A cysteine, lying in a strand near the start of the target's chain, marks this site on an F5/8 type C domain-containing protein from Sporadotrichida. The binder is an 89-residue minibinder. All structures and binding outcomes here come from computation, and none has been measured.

Target: MEVKCATSFDERFDPNNVLNKDSKKFWVTTGLYPHELLIDLGGTKPINEIKFISTGARKIVIEGCKTTNASEFKKVGESKELMNKTGIQNETVRLTDAAPYCLIKFTIQEGWDDFTSVHNIDFN

Starting binder: SKSLLERIVEEAKKKGIGGVSKIEIDGKEREVTQESENRYSVRVDSEEAMNIAIKILDKESADKVKMSYIRRKEEDGEKYAIIDIELKQ

A model of the two together, with the target as the first chain:
Amino acid sequence: MEVKCATSFDERFDPNNVLNKDSKKFWVTTGLYPHELLIDLGGTKPINEIKFISTGARKIVIEGCKTTNASEFKKVGESKELMNKTGIQNETVRLTDAAPYCLIKFTIQEGWDDFTSVHNIDFN
Amino acid sequence: SKSLLERIVEEAKKKGIGGVSKIEIDGKEREVTQESENRYSVRVDSEEAMNIAIKILDKESADKVKMSYIRRKEEDGEKYAIIDIELKQ
């Protein structure tokens, strides 16, 4: 599993940190929304839900692709509007189409501030 | 039979480092630039940037890429994006 592309990069806050269970490692977004991660699951993985830990995010959209062909991405979930009460957001998004996927696109559609962070994304 | 990554690299090299070349991607002419020996960039519309990046990072090309990122920009009311590609040494 690896992040193949991201819309924000700082070597101190590497996008691949979202796939690490270490709570001290995270990804920080800067610049214009939306912020996106293209995540390669390392083959086909059955996914029922996605859990994530973040700060400052307002709306998350999840898209899935059952092949490596970009034209086959479909929206498969979205978060509620996330609370911005000084602290960590811990959210579970159940997929509307629970299926095996090759690629996941994790999109921070909106944030509460100029910056967001993502500490972990877990695929179940 | 050339991948999209190969086409970008070959075309961008024609004008040397810093020179702007053009290539057709998804029915539109796109500016491509060799930024350094192993770094290349493609200018695209902001909303299509991730989809084009995914096509560049196809199965055969992904192993050649050390990293890729998208910089979304807005200048004079125009929104666009730069797809940056760093190849492995």
């Amino acid at each position: 599993m690896e992040v193949k592309c991201a819309t924000s990069f700082d070597e101190r806050f590497d996008p691949n940190n979202v796939l690490n269970k270490d709570s001290k490692k995270f990804w920080v977004t800067t610049g214009l929304y939306p912020h996106e991660l293209l995540i390669d699951l390392g083959g086909t993985k059955p996914i029922n839900e996605i859990k994530f830990i973040s700060t400052g995010a307002r709306k998350i959209v999840i898209e899935g692709c059952k092949t490596t062909n970009a034209s086959e991405f479909k929206k498969v979930g979205e978060s509620k509007e996330l609370m911005n009460k000084t602290g960590i957001q811990n959210e579970t998004v159940r997929l509307t189409d629970a299926a095996p996927y090759c690629l996941i696109k994790f999109t921070i559609q909106e944030g509460w501030d100029d910056f967001t962070s993502v500490h972990n994304i877990d695929f179940n | 039979s050339k991948s999209l990554l190969e086409r970008i690299v070959e075309e961008a090299k024609k004008k040397g480092i810093g020179g702007v070349s053009k290539i057709e991607i998804d029915g539109k002419e796109r500016e491509v630039t060799q930024e350094s020996e192993n770094r290349y960039s493609v200018r695209v519309d902001s909303e299509e940037a991730m989809n084009i990046a995914i096509k560049i990072l196809d199965k055969e090309s992904a192993d050649k890429v050390k990293m890729s990122y998208i910089r979304r920009k807005e200048e004079d009311g125009e929104k666009y994006a730069i797809i940056d590609i760093e190849l492995k040494q």

At the outset, the binder's fourth strand runs along target C5, A6 and T7, while its second helix meets target C5, E36, L38 and K105. Every replacement is in the binder. Each mutant is built on and compared with the baseline, the best design so far, and is dropped unless it becomes the new baseline.

## Mutant 1

What effect do L57G and R72M have on predicted binding?

Result: Very unfavourable; predicted binding suffers greatly. In the baseline, loop residue L57 rests against target K4, and strand residue R72 forms a salt bridge with target E36 and a hydrogen bond to the target's P34 backbone. Glycine has no side chain and methionine no charge, so either could be responsible. The mutant cannot be placed reliably on the target.

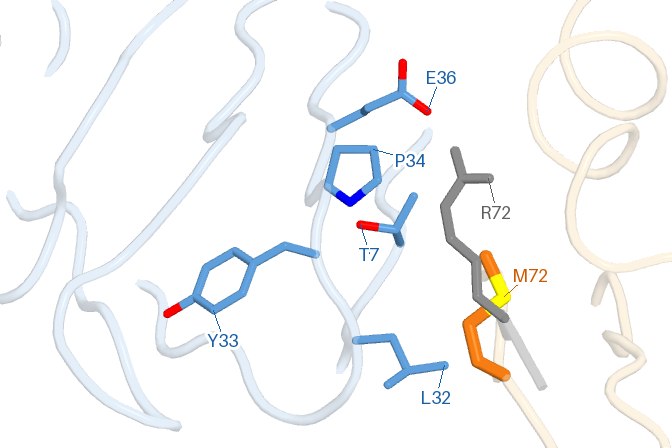
R72M near target P34 and E36, with the old side chain gray, the new one orange and target residues blue. These views use one predicted model apiece and draw its polar contacts as dashes; some don't hold up in repeat predictions, and the text doesn't count them.

## Mutant 2

What is the binding consequence of A53F?

Result: Reduced predicted binding. A53, in the second helix, only grazes target C5, whereas phenylalanine lies against target C5 and L38. The added contact does not explain the decline, though the ring may crowd a space better suited to alanine.

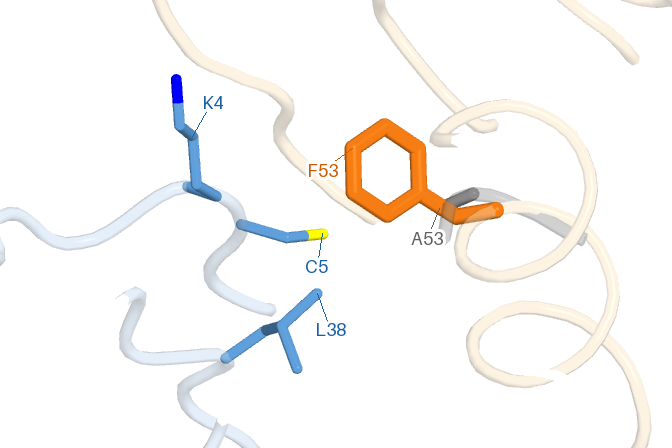
A53F beside target K4, C5 and L38.

## Mutant 3

What follows from N51T, S68Y, I70W and K73F?

Result: Steep predicted decline. No dependable binding arrangement emerges. N51 and K73 are peripheral in the baseline, but S68 and I70 both touch target C5, and I70 pairs its backbone with target A6. Large aromatic rings there may keep the strands apart, although neither is tested alone.

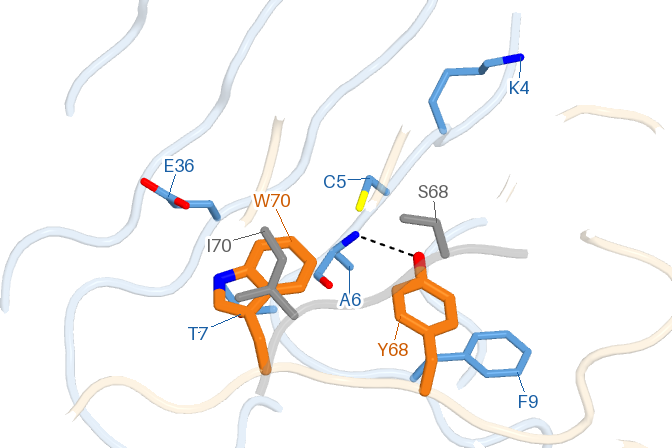
I70W and S68Y along target K4 to T7.

## Mutant 4

How do N51H, S68E, Y69M and R72M affect binding?

Result: Unfavourably; binding is predicted to suffer. E68 gains backbone hydrogen bonds with target K4 and A6, and M69 keeps the tyrosine's contact with target F9. H51 and M72, however, have no consistent partner. Losing the arginine's bonds to target P34 and E36 plausibly outweighs the improved strand pairing.

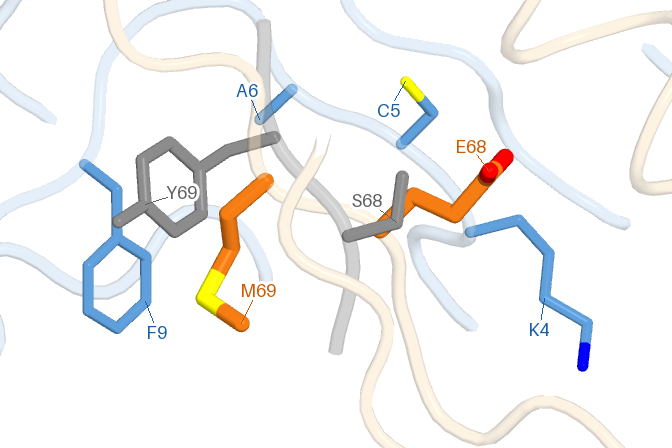
S68E and Y69M near target K4, C5, A6 and F9.

## Mutant 5

What does S68I mean for binding?

Result: Greatly enhanced predicted binding, making this the new baseline. Like serine, I68 touches target C5, but it also forms backbone hydrogen bonds with target K4 and A6, and neighbouring M67 now meets target A6. Glutamate permits the same bonds, so they are not unique to isoleucine. Its advantage probably lies in combining a strand-favouring, beta-branched shape with nonpolar cover for the cysteine.

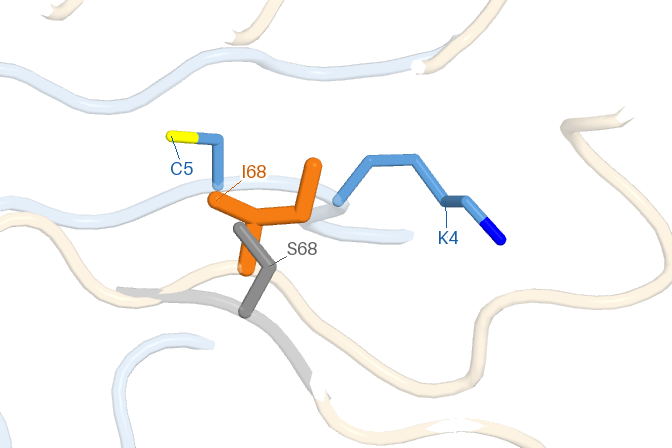
S68I beside target K4 and C5.

## Mutant 6

Briefly, what comes of I54L, A62F, K73F and Y80K?

Result: Predicted improvement, and all four enter the baseline. L54 keeps the isoleucine's contacts with target L38, A70 and F73. In a loop, F62 retains the alanine's backbone hydrogen bond to target K4 and adds packing against target K4, D40 and L103. Binder F73 only brushes target L32, K80 has no lasting contact, and M67 leaves target C5. The new surface covered by F62 is the likeliest benefit, but it is not isolated.

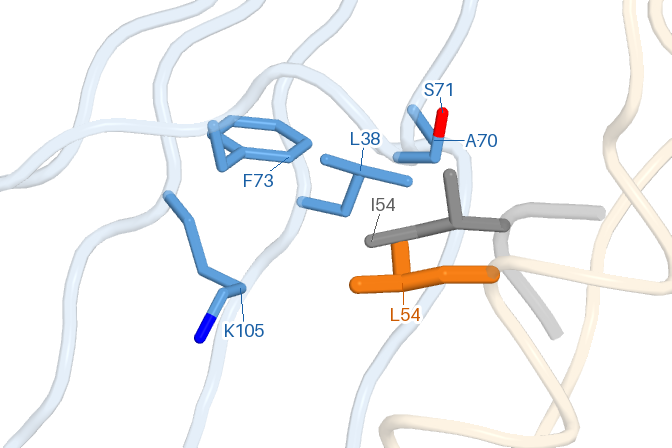
I54L among target L38, A70, F73 and K105.

## Mutant 7

How would you characterise the effect of M50K, V65D, I68Y and I70Y?

Result: Highly unfavourable; predicted binding suffers badly, and no trustworthy complex emerges. In the baseline, M50, I68 and I70 surround target C5, while the V65 backbone bonds to target K4. A charge and bulky rings may disrupt this nonpolar cluster, with lysine also facing the like charge of target K105.

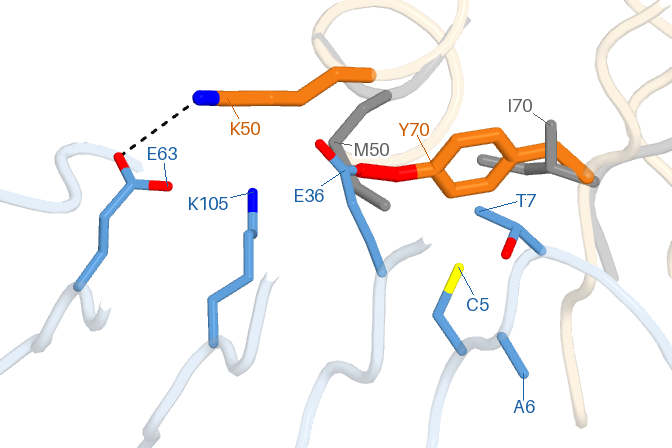
I70Y and M50K near target C5, T7, E36 and K105.

## Mutant 8

How would you summarise the consequence of L54V and I70D?

Result: Sharply reduced predicted binding. The shorter V54 touches target A70 and S71 but no longer reaches target L38 or F73. D70 keeps its backbone bond with target A6 yet loses target C5, and R72 stops packing against target P34. Both replacements remove nonpolar contact, which backbone pairing apparently cannot make up for.

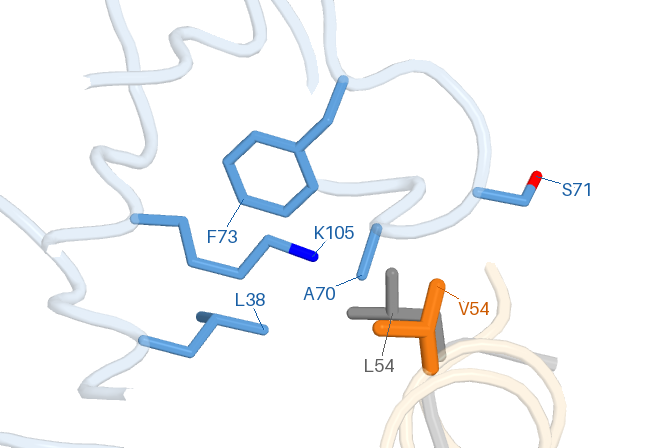
L54V near target L38, A70, S71 and F73.

## Mutant 9

In short, what follows from F62Y, K66W, I68L and R72V?

Result: Large predicted decline. Y62 gains a hydrogen bond to target D40 and shifts from target L103 to T68. W66, like the lysine, hardly meets target K4, and L68 preserves the strand pairing. V72 touches target L32 but gives up target P34 and E36. The lost salt bridge and L103 contact are both plausible causes.

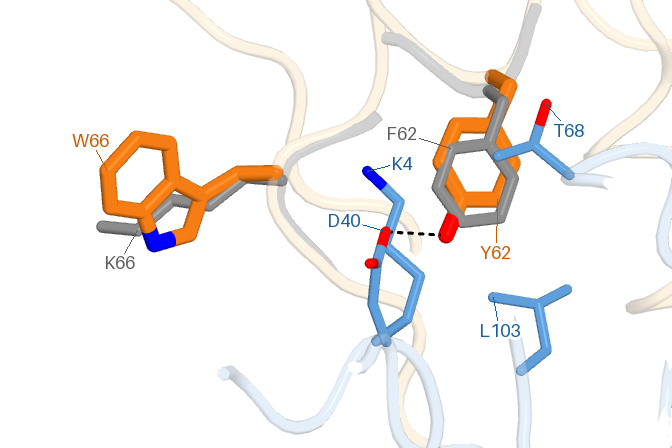
F62Y and K66W near target K4, D40, T68 and L103.

## Mutant 10

What effect do V20R, M50L, F62R and K88E have?

Result: Strongly unfavourable; binding is expected to suffer heavily. R62 forms a salt bridge with target D40, and E88 removes a like charge near target K4, while position 20 stays out of contact. But R62 loses packing on target K4 and L103, L50 loses target C5, and R72 packs less against target P34. Better charge matching seems a poor exchange for that packing.

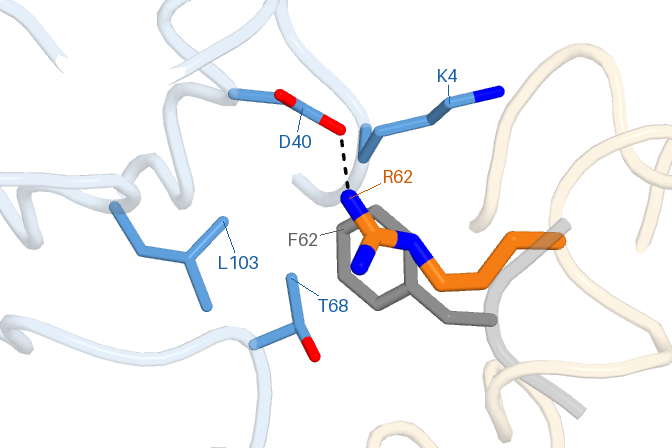
F62R among target K4, D40, T68 and L103.

## Mutant 11

What is the binding consequence of L54V, I68Q, I70V and R72L?

Result: Much reduced predicted binding. Q68 and V70 maintain the backbone pairing, but V70 falls short of target C5. V54 retains only target A70, and L72 trades target P34 and E36 for L32. The strands stay paired while side-chain support thins in several places, so no single replacement can be blamed.

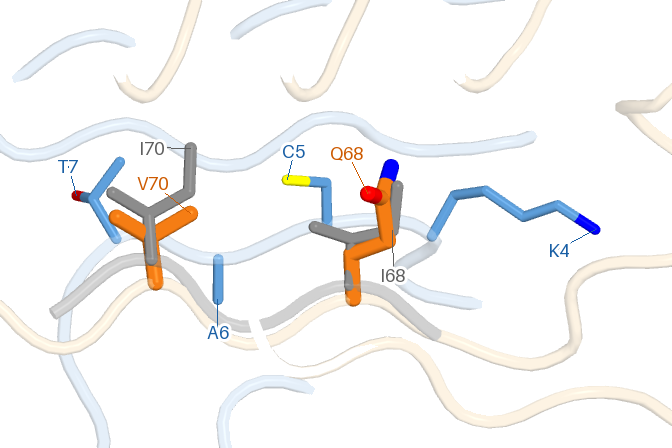
I70V and I68Q along target K4 to T7.

## Mutant 12

In a word or two, what comes of R72E and F73W?

Result: Predicted decline. Neither new side chain holds a steady contact. Glutamate loses the arginine's bonds and may be repelled by target E36, a likelier cause than the loss of binder F73's faint touch on target L32. Elsewhere, M50 loses target K105 and L54 loses target L38, though F62 gains target T68.

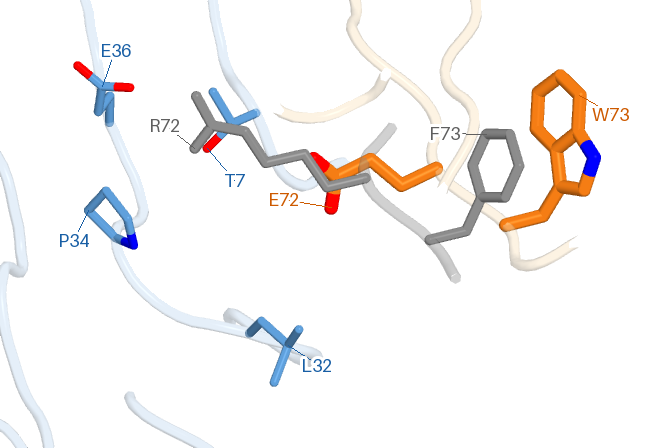
R72E and F73W near target L32, P34 and E36.

## Mutant 13

How do M50Y and F62T affect binding?

Result: Very unfavourably; predicted binding suffers severely. Y50 meets target C5, E36 and K105 just as methionine does. T62 keeps the backbone bond to target K4 but none of the ring's packing, and R72 no longer packs against target P34. This fits an important role for F62, although tyrosine may also sit poorly at position 50.

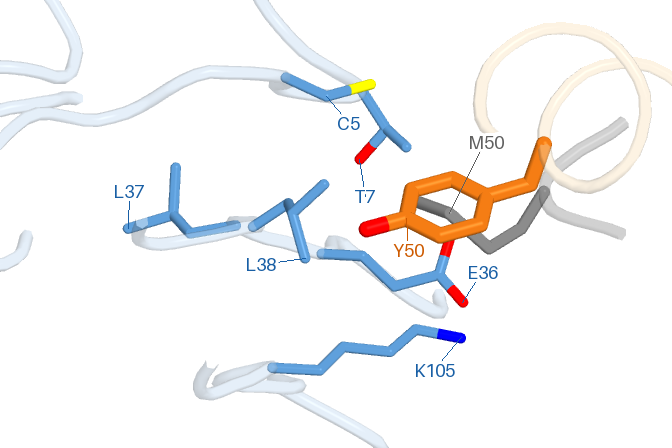
M50Y near target C5, E36, L38 and K105.

## Mutant 14

What do M67L and I70L mean for binding?

Result: Enhanced predicted binding, and both join the baseline. L67 keeps target V3 and exchanges target P15 for K4 and F9. L70 preserves the isoleucine's contacts with target C5, A6 and T7, while Y69 between them gains target T7 and S8. The leucines may seat the strand more snugly, but their contributions cannot be separated.

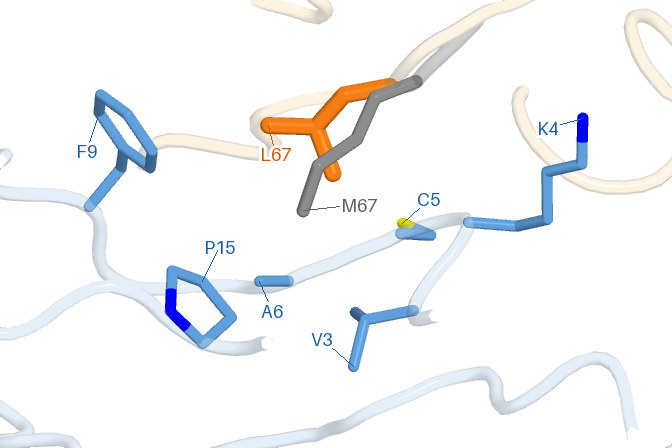
M67L near target V3, K4, F9 and P15.

## Mutant 15

Briefly, what follows from M50Q?

Result: Steep predicted decline. Glutamine hydrogen-bonds to target E36 and K105 but gives up methionine's packing on them and on target C5. L54 also loses target F73, and L70 loses target T7. Despite its charged neighbours, this helix position appears to need nonpolar bulk, perhaps because polar groups there merely swap bonds with water for bonds with protein.

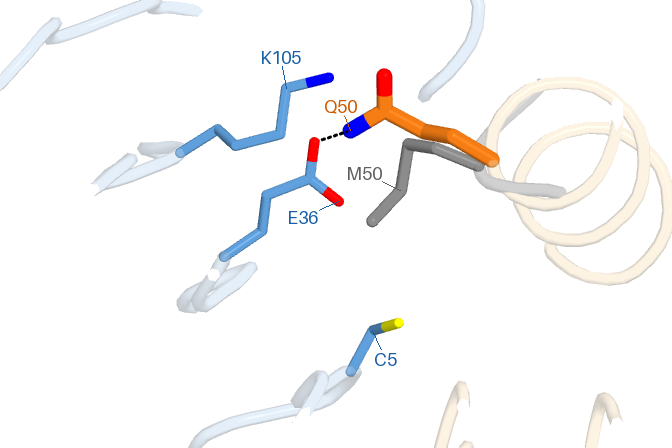
M50Q beside target C5, E36 and K105.

## Mutant 16

How would you characterise the effect of L57G, V65M, R72K and K79R?

Result: Highly unfavourable; predicted binding suffers greatly. The mutant has no convincing position on the target. In the baseline, L57 and K79 merely skim target L38 and L32 respectively, and V65 bonds to target K4 through its backbone. Lysine keeps R72's charge but may miss its bonding geometry, and glycine may loosen the loop. The cause remains uncertain.

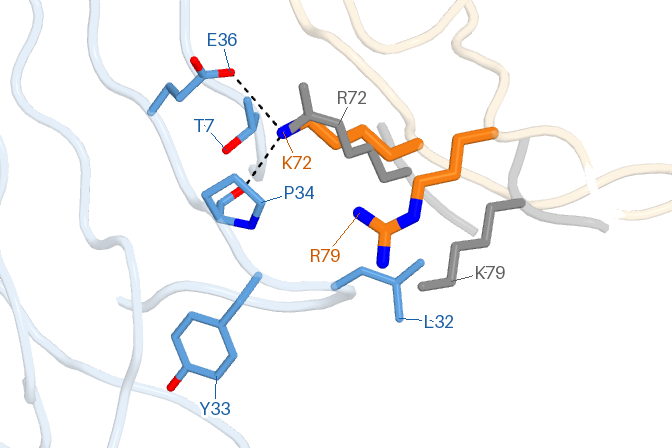
R72K and K79R near target L32, P34 and E36.

## Mutant 17

How would you summarise the consequence of L54W?

Result: Greatly reduced predicted binding. Tryptophan retains target L38, A70 and F73 and adds target L103, so the contacts do not explain the loss. Together with the valine mutants, this suggests a patch suited to a medium-sized side chain, which tryptophan overfills.

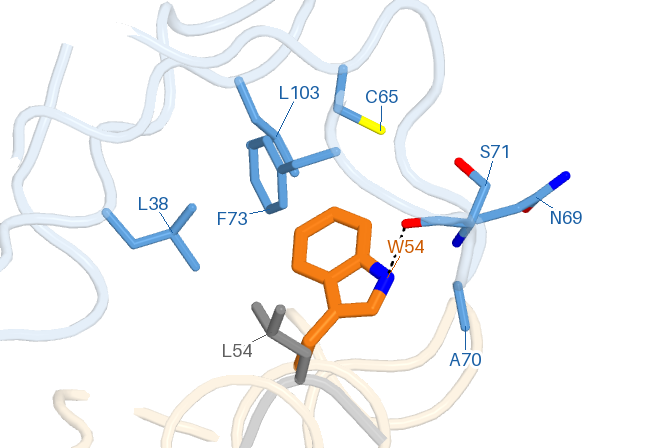
L54W among target L38, A70, F73 and L103.

## Mutant 18

In short, what change comes of F73L?

Result: Essentially none is predicted, and the baseline keeps phenylalanine. Either side chain only grazes target L32. This strand position seems to contribute little, which also makes K73F an unlikely source of the gain in mutant 6.

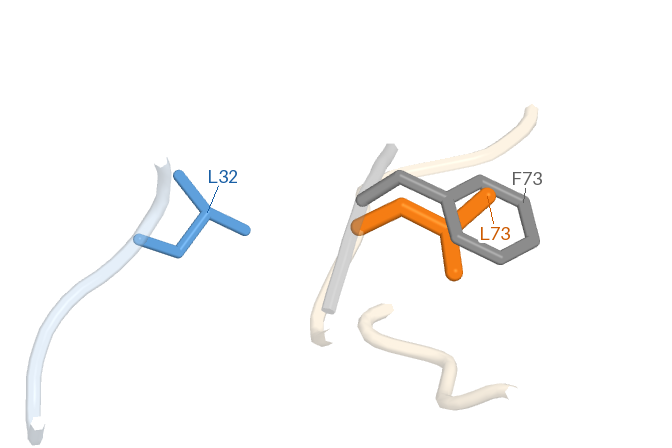
F73L beside target L32.

## Mutant 19

What effect does L70F have on binding?

Result: Unfavourable; binding is predicted to suffer. F70 keeps the leucine's contacts with target C5, A6 and T7. Further along, R71 gains target T30 and G31, and R72 pairs its backbone with target L32. These additions do not account for a decline, but the ring may push the strand into a less suitable position.

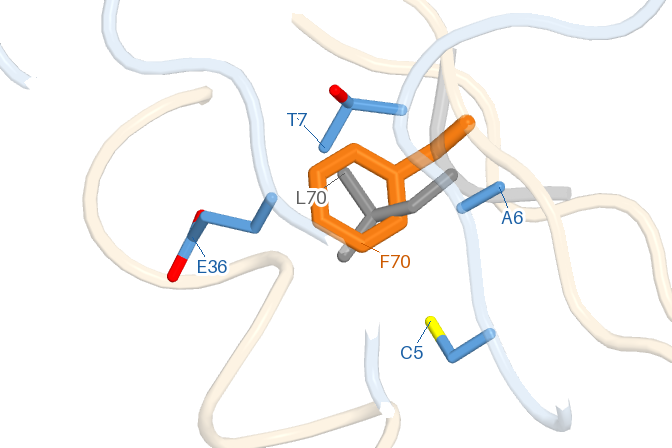
L70F beside target C5, A6, T7 and E36.

## What the target wants

The best design overall is mutant 14, which carries I54L, A62F, M67L, S68I, I70L, K73F and Y80K. Its modelled interface is confident, and it is predicted to bind far better than the starting binder.

Final binder: SKSLLERIVEEAKKKGIGGVSKIEIDGKEREVTQESENRYSVRVDSEEAMNIALKILDKESFDKVKLIYLRRFEEDGEKKAIIDIELKQ

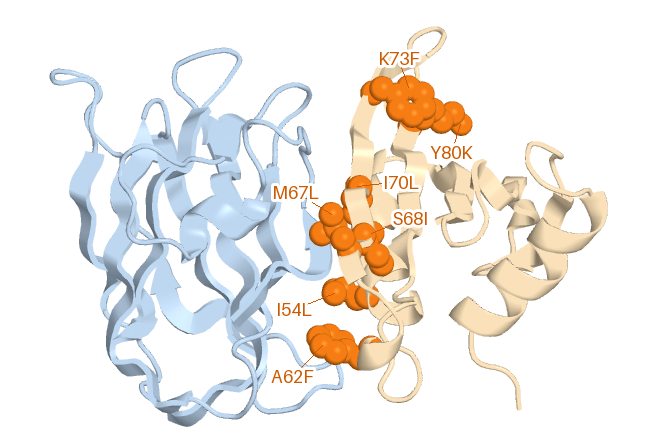
The final complex, with the target pale blue, the binder pale orange and side chains that differ from the start as orange spheres.

The predictions favour a binder strand paired with the backbone of target K4 and A6, with nonpolar side chains enclosing target C5: methionine at binder position 50, isoleucine at 68 and leucine at 70. Alongside, binder L67 and Y69 cover target F9.

Around this core, they favour leucine at binder position 54 for target L38, A70 and F73, phenylalanine at 62 for target K4, D40 and L103, and arginine at 72 for target E36 and the P34 backbone. Every mutant lacking that arginine fares worse, though each carries other replacements too. Binder position 73 accepts phenylalanine or leucine.

The predictions argue against large rings at binder positions 53, 54 and 70, and against glutamine at 50. With less certainty, they also discourage shortening 54 or 70 and trading nonpolar packing for polar bonds at 62. At this site, a side chain's fit appears to matter more than how many target residues it touches.